Target, an FMN-binding domain protein from the Terrabacteria group (possibly a single domain of it): MQVQITVSGGSISTVTAIKYPNETNQSQTISAQVIPTYEQEAVSAQSADIKLVSGATETYTGFTGSLQDAINQAEQGGS

Starting antibody Fv: VH: EVQLVESGGGLVQPGGSLRLSCVASGFTFSDYAMNWVRQAPGKGLEWLSYISGNGGFIYYADSVKGRFTISRDNAKNSMYLQMNSLRAEDTAVYYCVRKQGGFRRGSGGYGLGSWGQGTLVTVSS VL: DIVMTQSPLSLPVTPGEPASISCRSSQSFLNLPPTFLDWYLQKPGQSPQLLIYLVSKRASGVPDRFSGSGSGTDFTLKISRVEAEDVGVYYCMQRHENPTFGQGTRLEIK

Predicted complex (target, then binder):
Amino acid sequence: MQVQITVSGGSISTVTAIKYPNETNQSQTISAQVIPTYEQEAVSAQSADIKLVSGATETYTGFTGSLQDAINQAEQGGS
Amino acid sequence: EVQLVESGGGLVQPGGSLRLSCVASGFTFSDYAMNWVRQAPGKGLEWLSYISGNGGFIYYADSVKGRFTISRDNAKNSMYLQMNSLRAEDTAVYYCVRKQGGFRRGSGGYGLGSWGQGTLVTVSS
Amino acid sequence: DIVMTQSPLSLPVTPGEPASISCRSSQSFLNLPPTFLDWYLQKPGQSPQLLIYLVSKRASGVPDRFSGSGSGTDFTLKISRVEAEDVGVYYCMQRHENPTFGQGTRLEIK
């Protein structure tokens, strides 16, 4: 899974999951249903510190890890 | 300097209500998620509720869900806890707690980094 | 809710000696960063303070004699040399779901 962030006015303005599990599988369909919630909560929190949704643990783990990497890059690259 | 000052605690009978307030200063209040945590006398810590900076995400511990309501007024730098249907087991010191700020605000937004002094709520006949 | 279980619940320590506090969660959170596991200290008569976040990162102003480690369900806080000001109750806490604290470990000077 890959997560992109956009920064506007010194804050994260969007969080977008780009590569996530295939939707033809029930587990992958559940993952696709929770991603918008994780994206919205991440913007609100301005961090990867978001709440796990039951039944979506693999998506949560991939999302928070990829988001933390994107945040680290954005904080280091600041220019 | 970050300051969080709780108020509104006191003695109340079982079944009664109280509203706790927390006034914040020293930071941009709307940028930070806030929490309530309580501690019964001689006991451990219990997280009660969370509210995001813009109020869009609210969570409650099962022990208080349906009885307590968290809210915030960002124009007044204030957070509130409306406590209804109080029980003896709600007797505790109640802390206002700020989660660390996120992106470009130091520790990356992790941990409950700022705690008020607490306000005592006693529920007794 | 995820239950956090600490041991020991009471920890008498001679000053200058090491101390170790264990925290176990009732549910494993896949062993990939970030892991939202914190440690807090409540000194006598004070509000709690953040010591460690993300399993092993020290909060600002926390001495390097404090360290955290662990993964899966098992987490440990270590104090390499206990000092008198370290007296208090230590709590672990998870933040993956609704936050839950361990029951606390009282560290005392013997």
């Amino acid at each position: 899974m890959q997560v992109q962030i956009t920064v506007s006015g010194g804050s994260i303005s969007t969080v977008t999951a780009i590569k996530y599990p295939n939707e033809t599988n029930q587990s992958q369909t559940i993952s696709a249903q929770v991603i918008p919630t994780y994206e919205q909560e991440a913007v609100s929190a301005q961090s990867a510190d978001i709440k796990l949704v039951s039944g979506a643990t693999e998506t949560y783990t991939g999302f928070t890890g990829s988001l933390q990497d994107a945040i680290n890059q954005a904080e280091q690259g600041g220019s | 300097e970050v300051q969080l000052v709780e108020s509104g605690g006191g003695l109340v009978q079982p079944g009664g209500s109280l509203r706790l307030s927390c006034v914040a200063s020293g930071f941009t209040f709307s940028d930070y998620a806030m929490n309530w945590v309580r501690q019964a006398p001689g006991k451990g810590l219990e997280w009660l509720s969370y509210i995001s900076g813009n109020g869009g995400f609210i969570y409650y511990a099962d022990s208080v869900k349906g009885r307590f309501t968290i809210s915030r007024d960002n124009a007044k730098n204030s957070m509130y806890l409306q406590m209804n249907s109080l029980r003896a087991e709600d007797t505790a010191v109640y802390y206002c707690v700020r989660k660390q700020g996120g992106f470009r605000r130091g520790s990356g937004g992790y941990g409950l980094g700022s705690w008020g002094q607490g306000t005592l709520v006693t529920v007794s006949s | 809710d995820i239950v956090m279980t600490q041991s020991p619940l009471s920890l008498p320590v001679t000053p200058g000696e090491p101390a170790s506090i264990s925290c176990r969660s009732s549910q494993s959170f896949l062993n990939l960063p970030p892991t939202f596991l914190d440690w807090y200290l409540q000194k006598p008569g004070q509000s709690p303070q953040l010591l460690i976040y993300l399993v092993s990162k020290r909060a600002s102003g926390v001495p390097d004699r404090f360290s955290g480690s662990g993964s899966g369900t098992d987490f440990t806080l270590k104090i390499s040399r206990v000092e008198a000001e370290d007296v208090g109750v230590y709590y672990c806490m998870q933040r993956h779901e609704n936050p839950t604290f361990g029951q606390g470990t009282r560290l005392e000077i013997k």

The site comprised helical target residues within T37–A45, T57–Q68 and I71–G78, the intervening Q46–L52 loop, and a mostly strand patch at V7 and G10–I12. Antibody residues are marked HC (heavy chain) or LC (light chain) and numbered sequentially along each chain; unprefixed residues belong to the target. All structures and binding outcomes were computed, and none was tested experimentally. Each design was built from and compared with the incumbent, the best design so far.

The first design combined HC G102E/S107G with LC L32Y. In CDR-H3, HC G102 lay lightly against A45–S47 and E75, and HC S107 had no persistent contact; LC L32, in CDR-L1, packed against T61. Predicted binding dropped sharply, and no reliable pose emerged. A glutamate near E75 may have introduced crowding and charge repulsion.

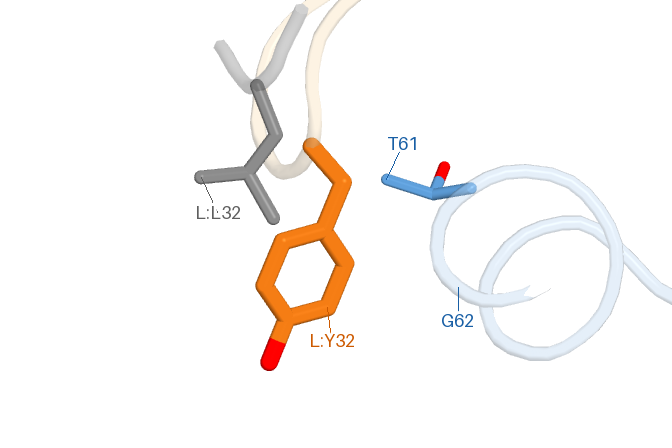
LC L32Y overlaid on the incumbent's pose near T61 and G62, with the old side chain gray, the new one orange and target residues blue. Throughout, dashed lines are the polar contacts of just the one model drawn; some don't hold up in repeat predictions, and the text doesn't count them.

HC R105L/G109Q/Y110R altered CDR-H3. HC R105 grazed S11 and Q46, HC G109 grazed S47 and D49, and HC Y110 packed against D49 while hydrogen-bonding to Q68 and the A48 backbone. The modeled complex was strongly destabilized and had no dependable pose. Losing the tyrosine's contacts or the glycine's flexibility could have contributed.

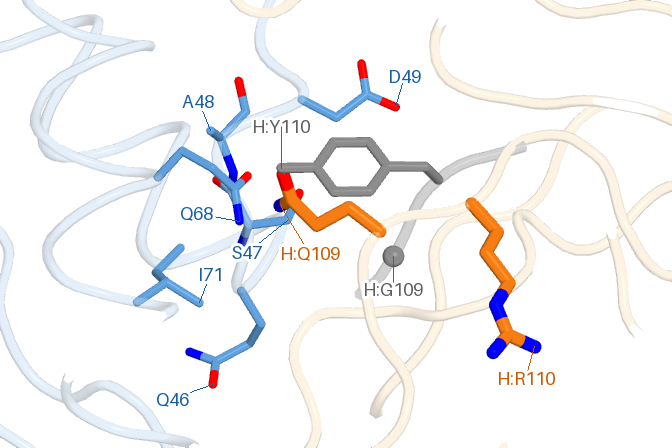
HC G109Q/Y110R overlaid on the incumbent's pose near Q46–D49, Q68 and I71.

HC G53L/G102E replaced a CDR-H2 glycine without lasting contacts and the CDR-H3 glycine beside A45–S47. This binder was predicted to underperform the incumbent by far and could not be placed confidently. HC G102E, shared with the first design, was the likelier cause.

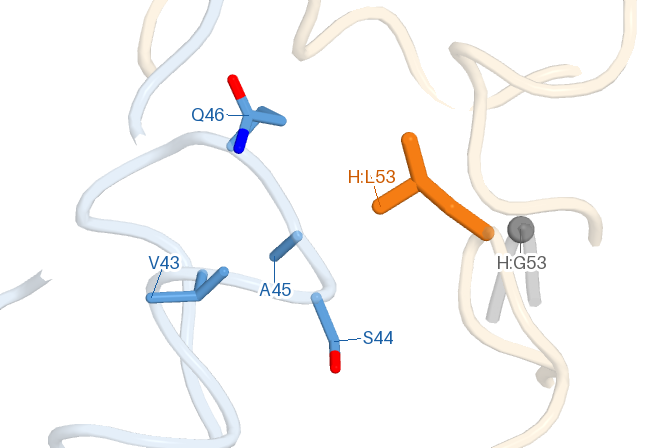
HC G53L beside V43–Q46.

HC F57Y/Y110F and LC F36R changed three aromatics. HC F57 lay against Q40, E41 and S44, HC Y110 bridged A48, D49 and Q68, and LC F36 covered A48 and D49. The predicted interaction suffered badly, leaving the pose unresolved. Removing the HC Y110 hydroxyl or placing a charge where LC F36 had packed might explain this.

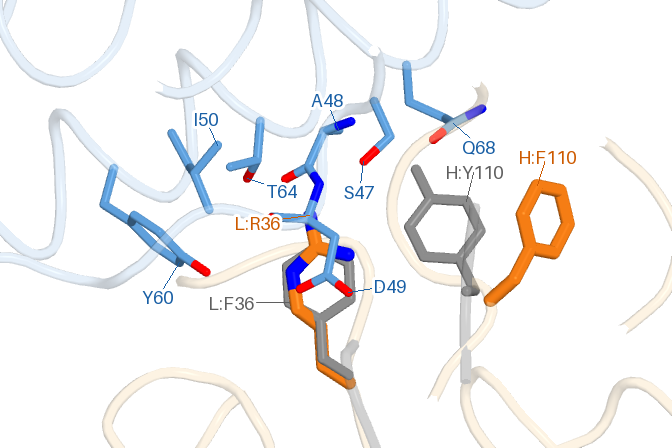
LC F36R and HC Y110F overlaid on the incumbent's pose near S47–I50, Y60, T64 and Q68.

HC R105G and LC P33N/E97S affected light contacts from HC R105 to S11 and Q46 and from LC P33 to G65, plus the packing of LC E97 against L52. These mutations lowered predicted affinity. LC N33 gained backbone hydrogen bonds with T64 and G65, but HC G105 lost contact and LC S97 only brushed K51. The losses apparently outweighed the new bonds.

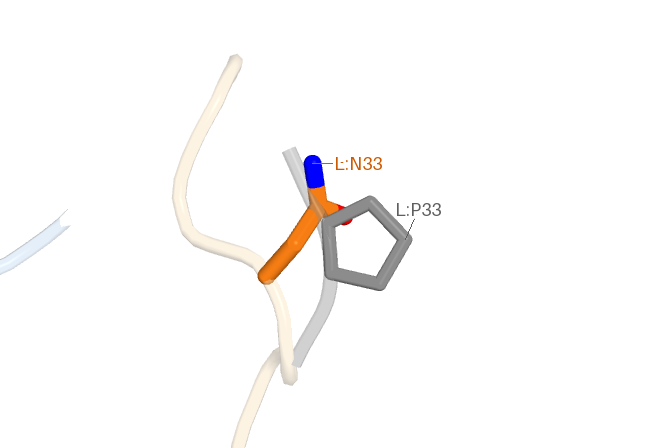
LC P33N, with no target residue close enough to be drawn.

HC S107G and LC L32Y/P33Q changed the noncontacting serine, the leucine on T61 and the proline near G65. Predicted binding rose, and this design became the incumbent. LC Y32 reached Y60 as well as T61, LC Q33 formed backbone hydrogen bonds with T64 and G65, and HC Y110 added packing against A48. The larger ring probably covered more of the helix, while replacing proline freed a backbone NH. Two of these mutations had appeared in the first design, further implicating HC G102E there.

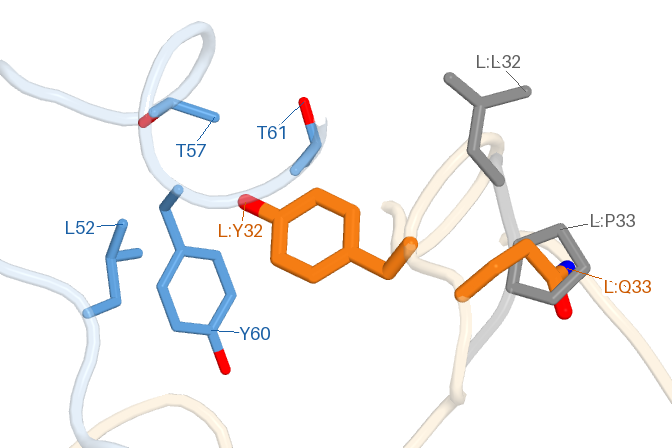
LC L32Y/P33Q with L52, T57, Y60 and T61.

HC G102H and LC N31Q/R95K came next. HC G102 skimmed A45 and Q46, LC N31 skimmed T61, and LC R95, in CDR-L3, formed a salt bridge with D49. The modeled complex was greatly destabilized, with no credible pose. Histidine may have been too bulky, and lysine, although positive, may not have reproduced arginine's geometry.

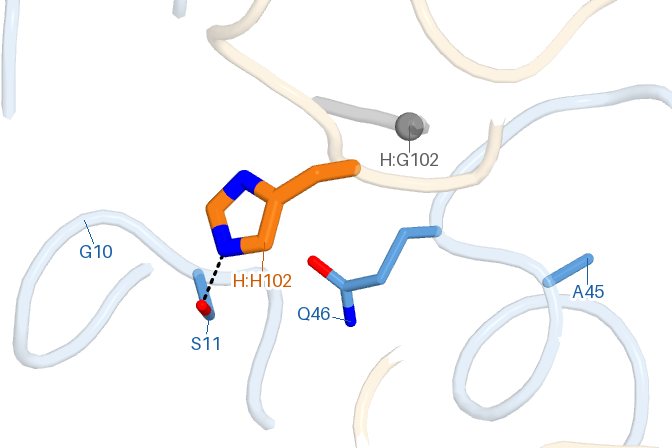
HC G102H near G10, S11, A45 and Q46.

HC F57Y/Y59S/G102N changed the ring against Q40 and E41, the tyrosine that hydrogen-bonded to E41 and packed against it and K51, and the glycine beside A45. The binder was predicted to fall far short of the incumbent, and its placement was uncertain. Serine probably could not match the tyrosine's reach, though the other mutations were also suspect.

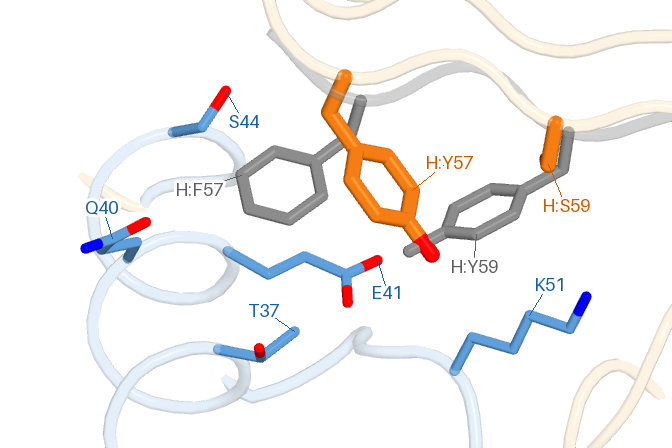
HC F57Y/Y59S overlaid on the incumbent's pose near Q40, E41, S44 and K51.

HC K99D/G102Y/R105Y replaced a lysine salt-bridged to D49 and residues lightly touching A45, Q46 and S11. The computed interaction suffered severely, and no trustworthy pose remained. Aspartate would be expected to repel D49, and tyrosine may have crowded HC position 102.

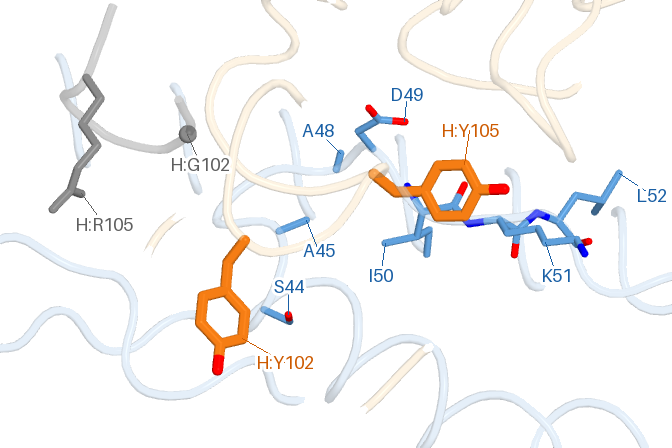
HC G102Y/R105Y overlaid on the incumbent's pose near S44, A45 and A48–L52.

LC R95Q/E97V altered the arginine paired with D49 and the glutamate against L52. The pair lowered predicted affinity steeply and gave no convincing pose. Loss of the salt bridge was the more plausible cause, since a pose had survived with serine at LC position 97.

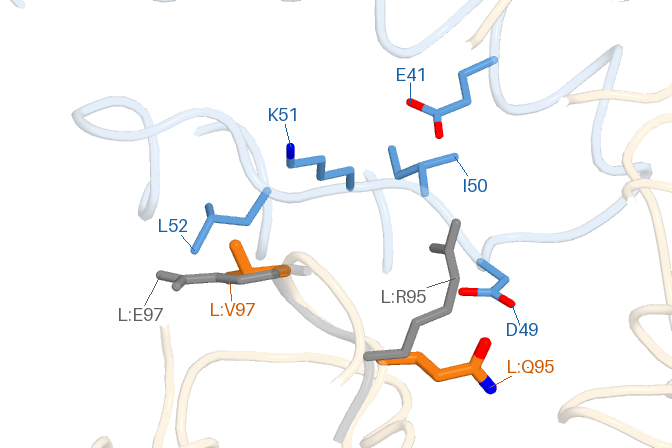
LC R95Q/E97V overlaid on the incumbent's pose near E41 and D49–L52.

HC F103E was combined with LC Y32V/F36V. HC F103 nestled among V7, G10–I12, Q46, A74 and E75, with a backbone hydrogen bond to Q46; LC Y32 covered Y60 and T61, and LC F36 covered A48 and D49. Predicted binding dropped greatly, without a settled pose. A carboxylate would be ill suited to the partly nonpolar pocket beside E75, and valines would cover less surface than rings.

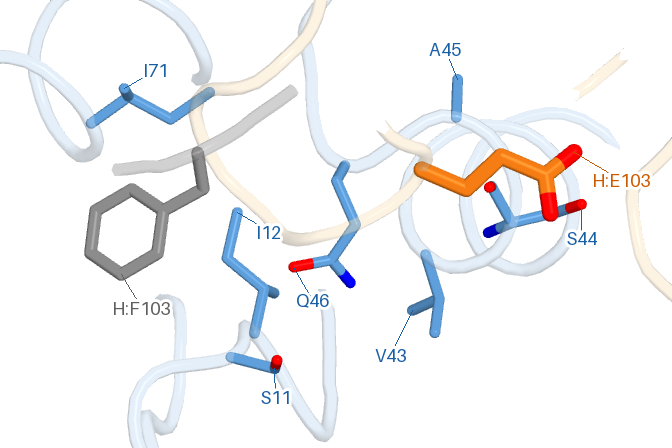
HC F103E overlaid on the incumbent's pose near S11, I12, Q46 and I71.

HC F57H/R104H and LC H96T followed. HC F57 rested on Q40 and E41, HC R104 hydrogen-bonded to A74 and E75, and LC H96 bonded to Y60 and, backbone to backbone, to L52. The modeled complex was heavily destabilized and its pose was undetermined. Weaker packing or lost side-chain hydrogen bonds could have been responsible.

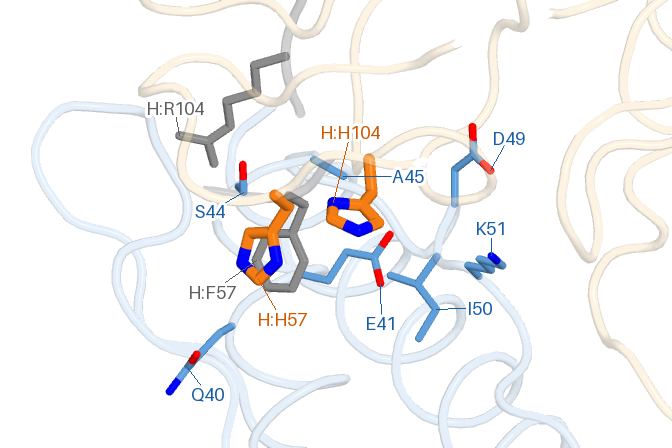
HC F57H/R104H overlaid on the incumbent's pose near Q40, E41, S44 and D49–K51.

HC F103L/Y110R and LC N98Q changed the pocket phenylalanine, the tyrosine spanning S47–D49 and Q68, and an asparagine hydrogen-bonded to K51. The binder appeared far weaker than the incumbent in the prediction, with no reliable placement. Leucine may have underfilled the pocket, although HC Y110R had also accompanied an earlier loss of pose.

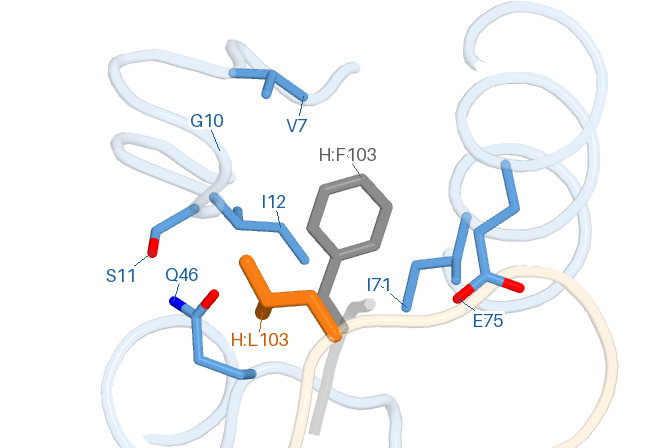
HC F103L overlaid on the incumbent's pose near V7, G10–I12, Q46 and E75.

HC G102S/R105Q/Y110E altered the light contacts to A45, Q46 and S11 and the same tyrosine. The predicted interaction suffered, though a pose was retained. HC S102 kept the glycine's contacts, HC Q105 lost touch, and HC E110 merely grazed D49. HC S52 and HC N54 gained hydrogen bonds to S44, which apparently did not compensate for the missing ring. Serine's small size may explain why it, unlike larger replacements at HC position 102, allowed a pose.

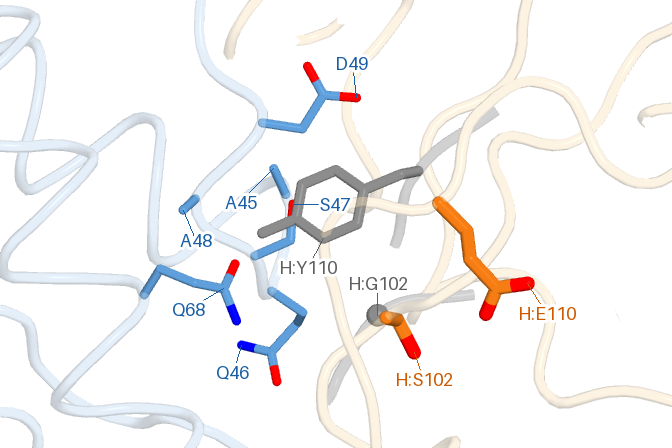
HC G102S/Y110E with A45–D49 and Q68.

HC G53L/N54D and LC K57N changed two CDR-H2 residues that brushed S44 and a noncontacting CDR-L2 lysine. The mutations raised predicted affinity and became part of the incumbent. HC L53 packed against A45 and Q46, HC D54 and HC S52 hydrogen-bonded to S44, and HC R105 packed against Q46; LC N57 made no steady contact. Fuller coverage of this helix end probably outweighed the contacts lost from HC F103 to Q46 and from HC Y110 to S47 and the A48 backbone.

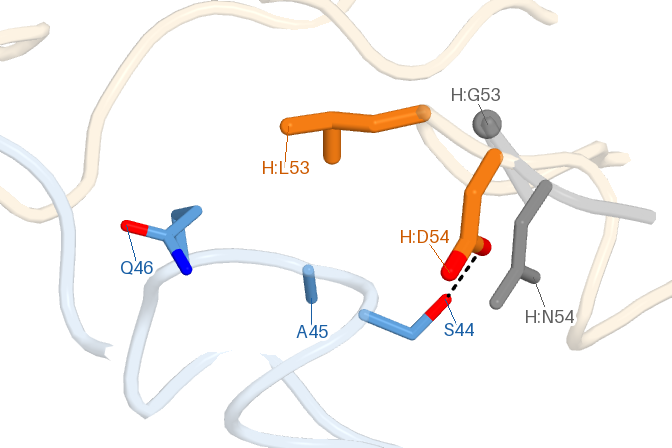
HC G53L/N54D with S44, A45 and Q46.

HC F57L and LC Y32E/Q33L replaced the ring on Q40, E41 and S44, the ring on T57, Y60 and T61, and the glutamine whose backbone bonded to T64 and G65. Predicted binding dropped drastically, and no pose was established. Reduced aromatic packing on both helices was a plausible explanation.

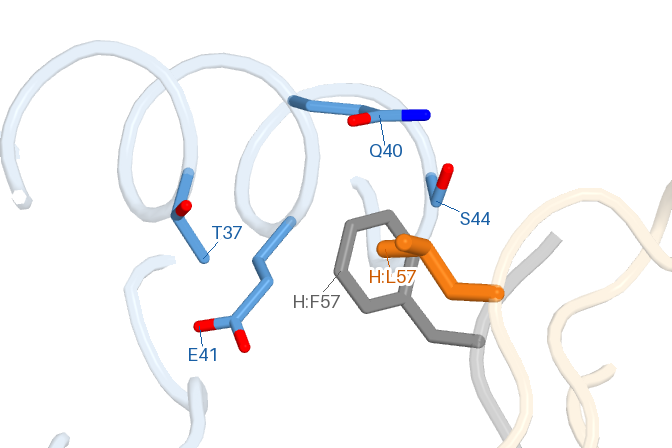
HC F57L near T37, Q40, E41 and S44.

HC D54G and LC Y32L/Q33N changed the aspartate bonded to S44 and the same CDR-L1 pair. The modeled complex was destabilized. HC G54 lost S44, LC L32 kept Y60 and T61 but not T57, and LC N33 retained only the G65 bond. Although HC Y110 gained a hydrogen bond to Q68, the shorter side chains probably gave up too much contact.

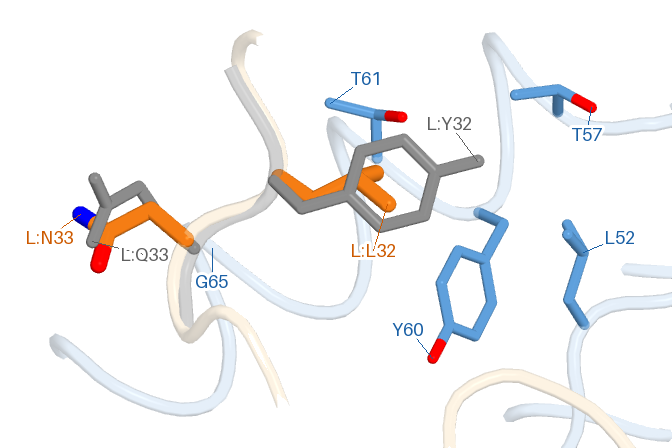
LC Y32L/Q33N with L52, T57, Y60, T61 and G65.

HC A33N and LC E97A replaced a CDR-H1 alanine without steady contacts and the glutamate against L52. The binder was predicted to outbind the incumbent and replaced it. HC N33 packed against A45 and hydrogen-bonded to its backbone, whereas LC A97 only brushed K51. The new bond likely contributed, although neither mutation was tested alone.

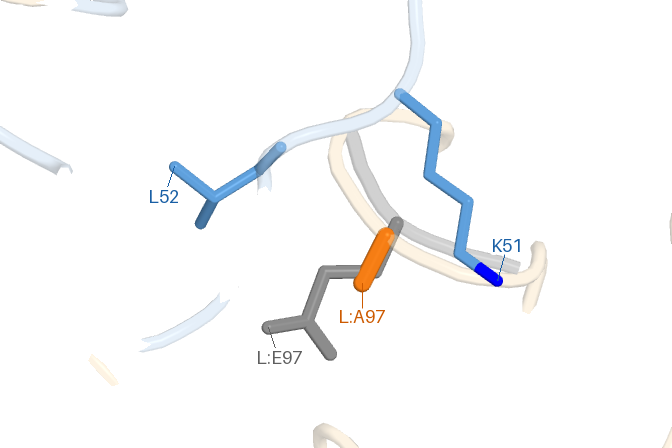
LC E97A with K51 and L52.

This design was the best overall, with a confidently modeled interface and predicted binding far above the start. It carried HC A33N/G53L/N54D/S107G and LC L32Y/P33Q/K57N/E97A.

Final sequence: VH: EVQLVESGGGLVQPGGSLRLSCVASGFTFSDYNMNWVRQAPGKGLEWLSYISLDGGFIYYADSVKGRFTISRDNAKNSMYLQMNSLRAEDTAVYYCVRKQGGFRRGGGGYGLGSWGQGTLVTVSS VL: DIVMTQSPLSLPVTPGEPASISCRSSQSFLNYQPTFLDWYLQKPGQSPQLLIYLVSNRASGVPDRFSGSGSGTDFTLKISRVEAEDVGVYYCMQRHANPTFGQGTRLEIK

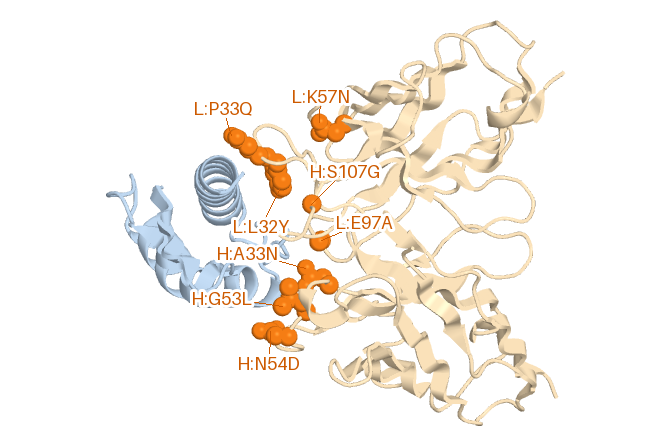
The final complex, with the target pale blue, the binder pale orange and side chains differing from the start as orange spheres.

Although mutations were always evaluated in groups, the predictions favored a consistent arrangement. D49 was paired with positive side chains, HC K99 and LC R95, and flanked by LC F36. Aromatics covered the pocket at V7, I12 and A74 (HC F103), the Q40–S44 helix (HC F57 and HC Y59), S47 and Q68 (HC Y110), and T57, Y60 and T61 (LC Y32). Around S44–Q46, the predictions favored short hydrogen-bonding residues (HC N33, HC S52 and HC D54) beside the nonpolar HC L53. Backbone bonds from LC Q33 to G65 and LC H96 to L52, and polar contacts from HC R104, HC R105 and LC N98, completed the interface. The predictions disfavored designs that enlarged HC G102, replaced either partner of D49, put acidic residues beside D49 or E75, or substituted the interface aromatics.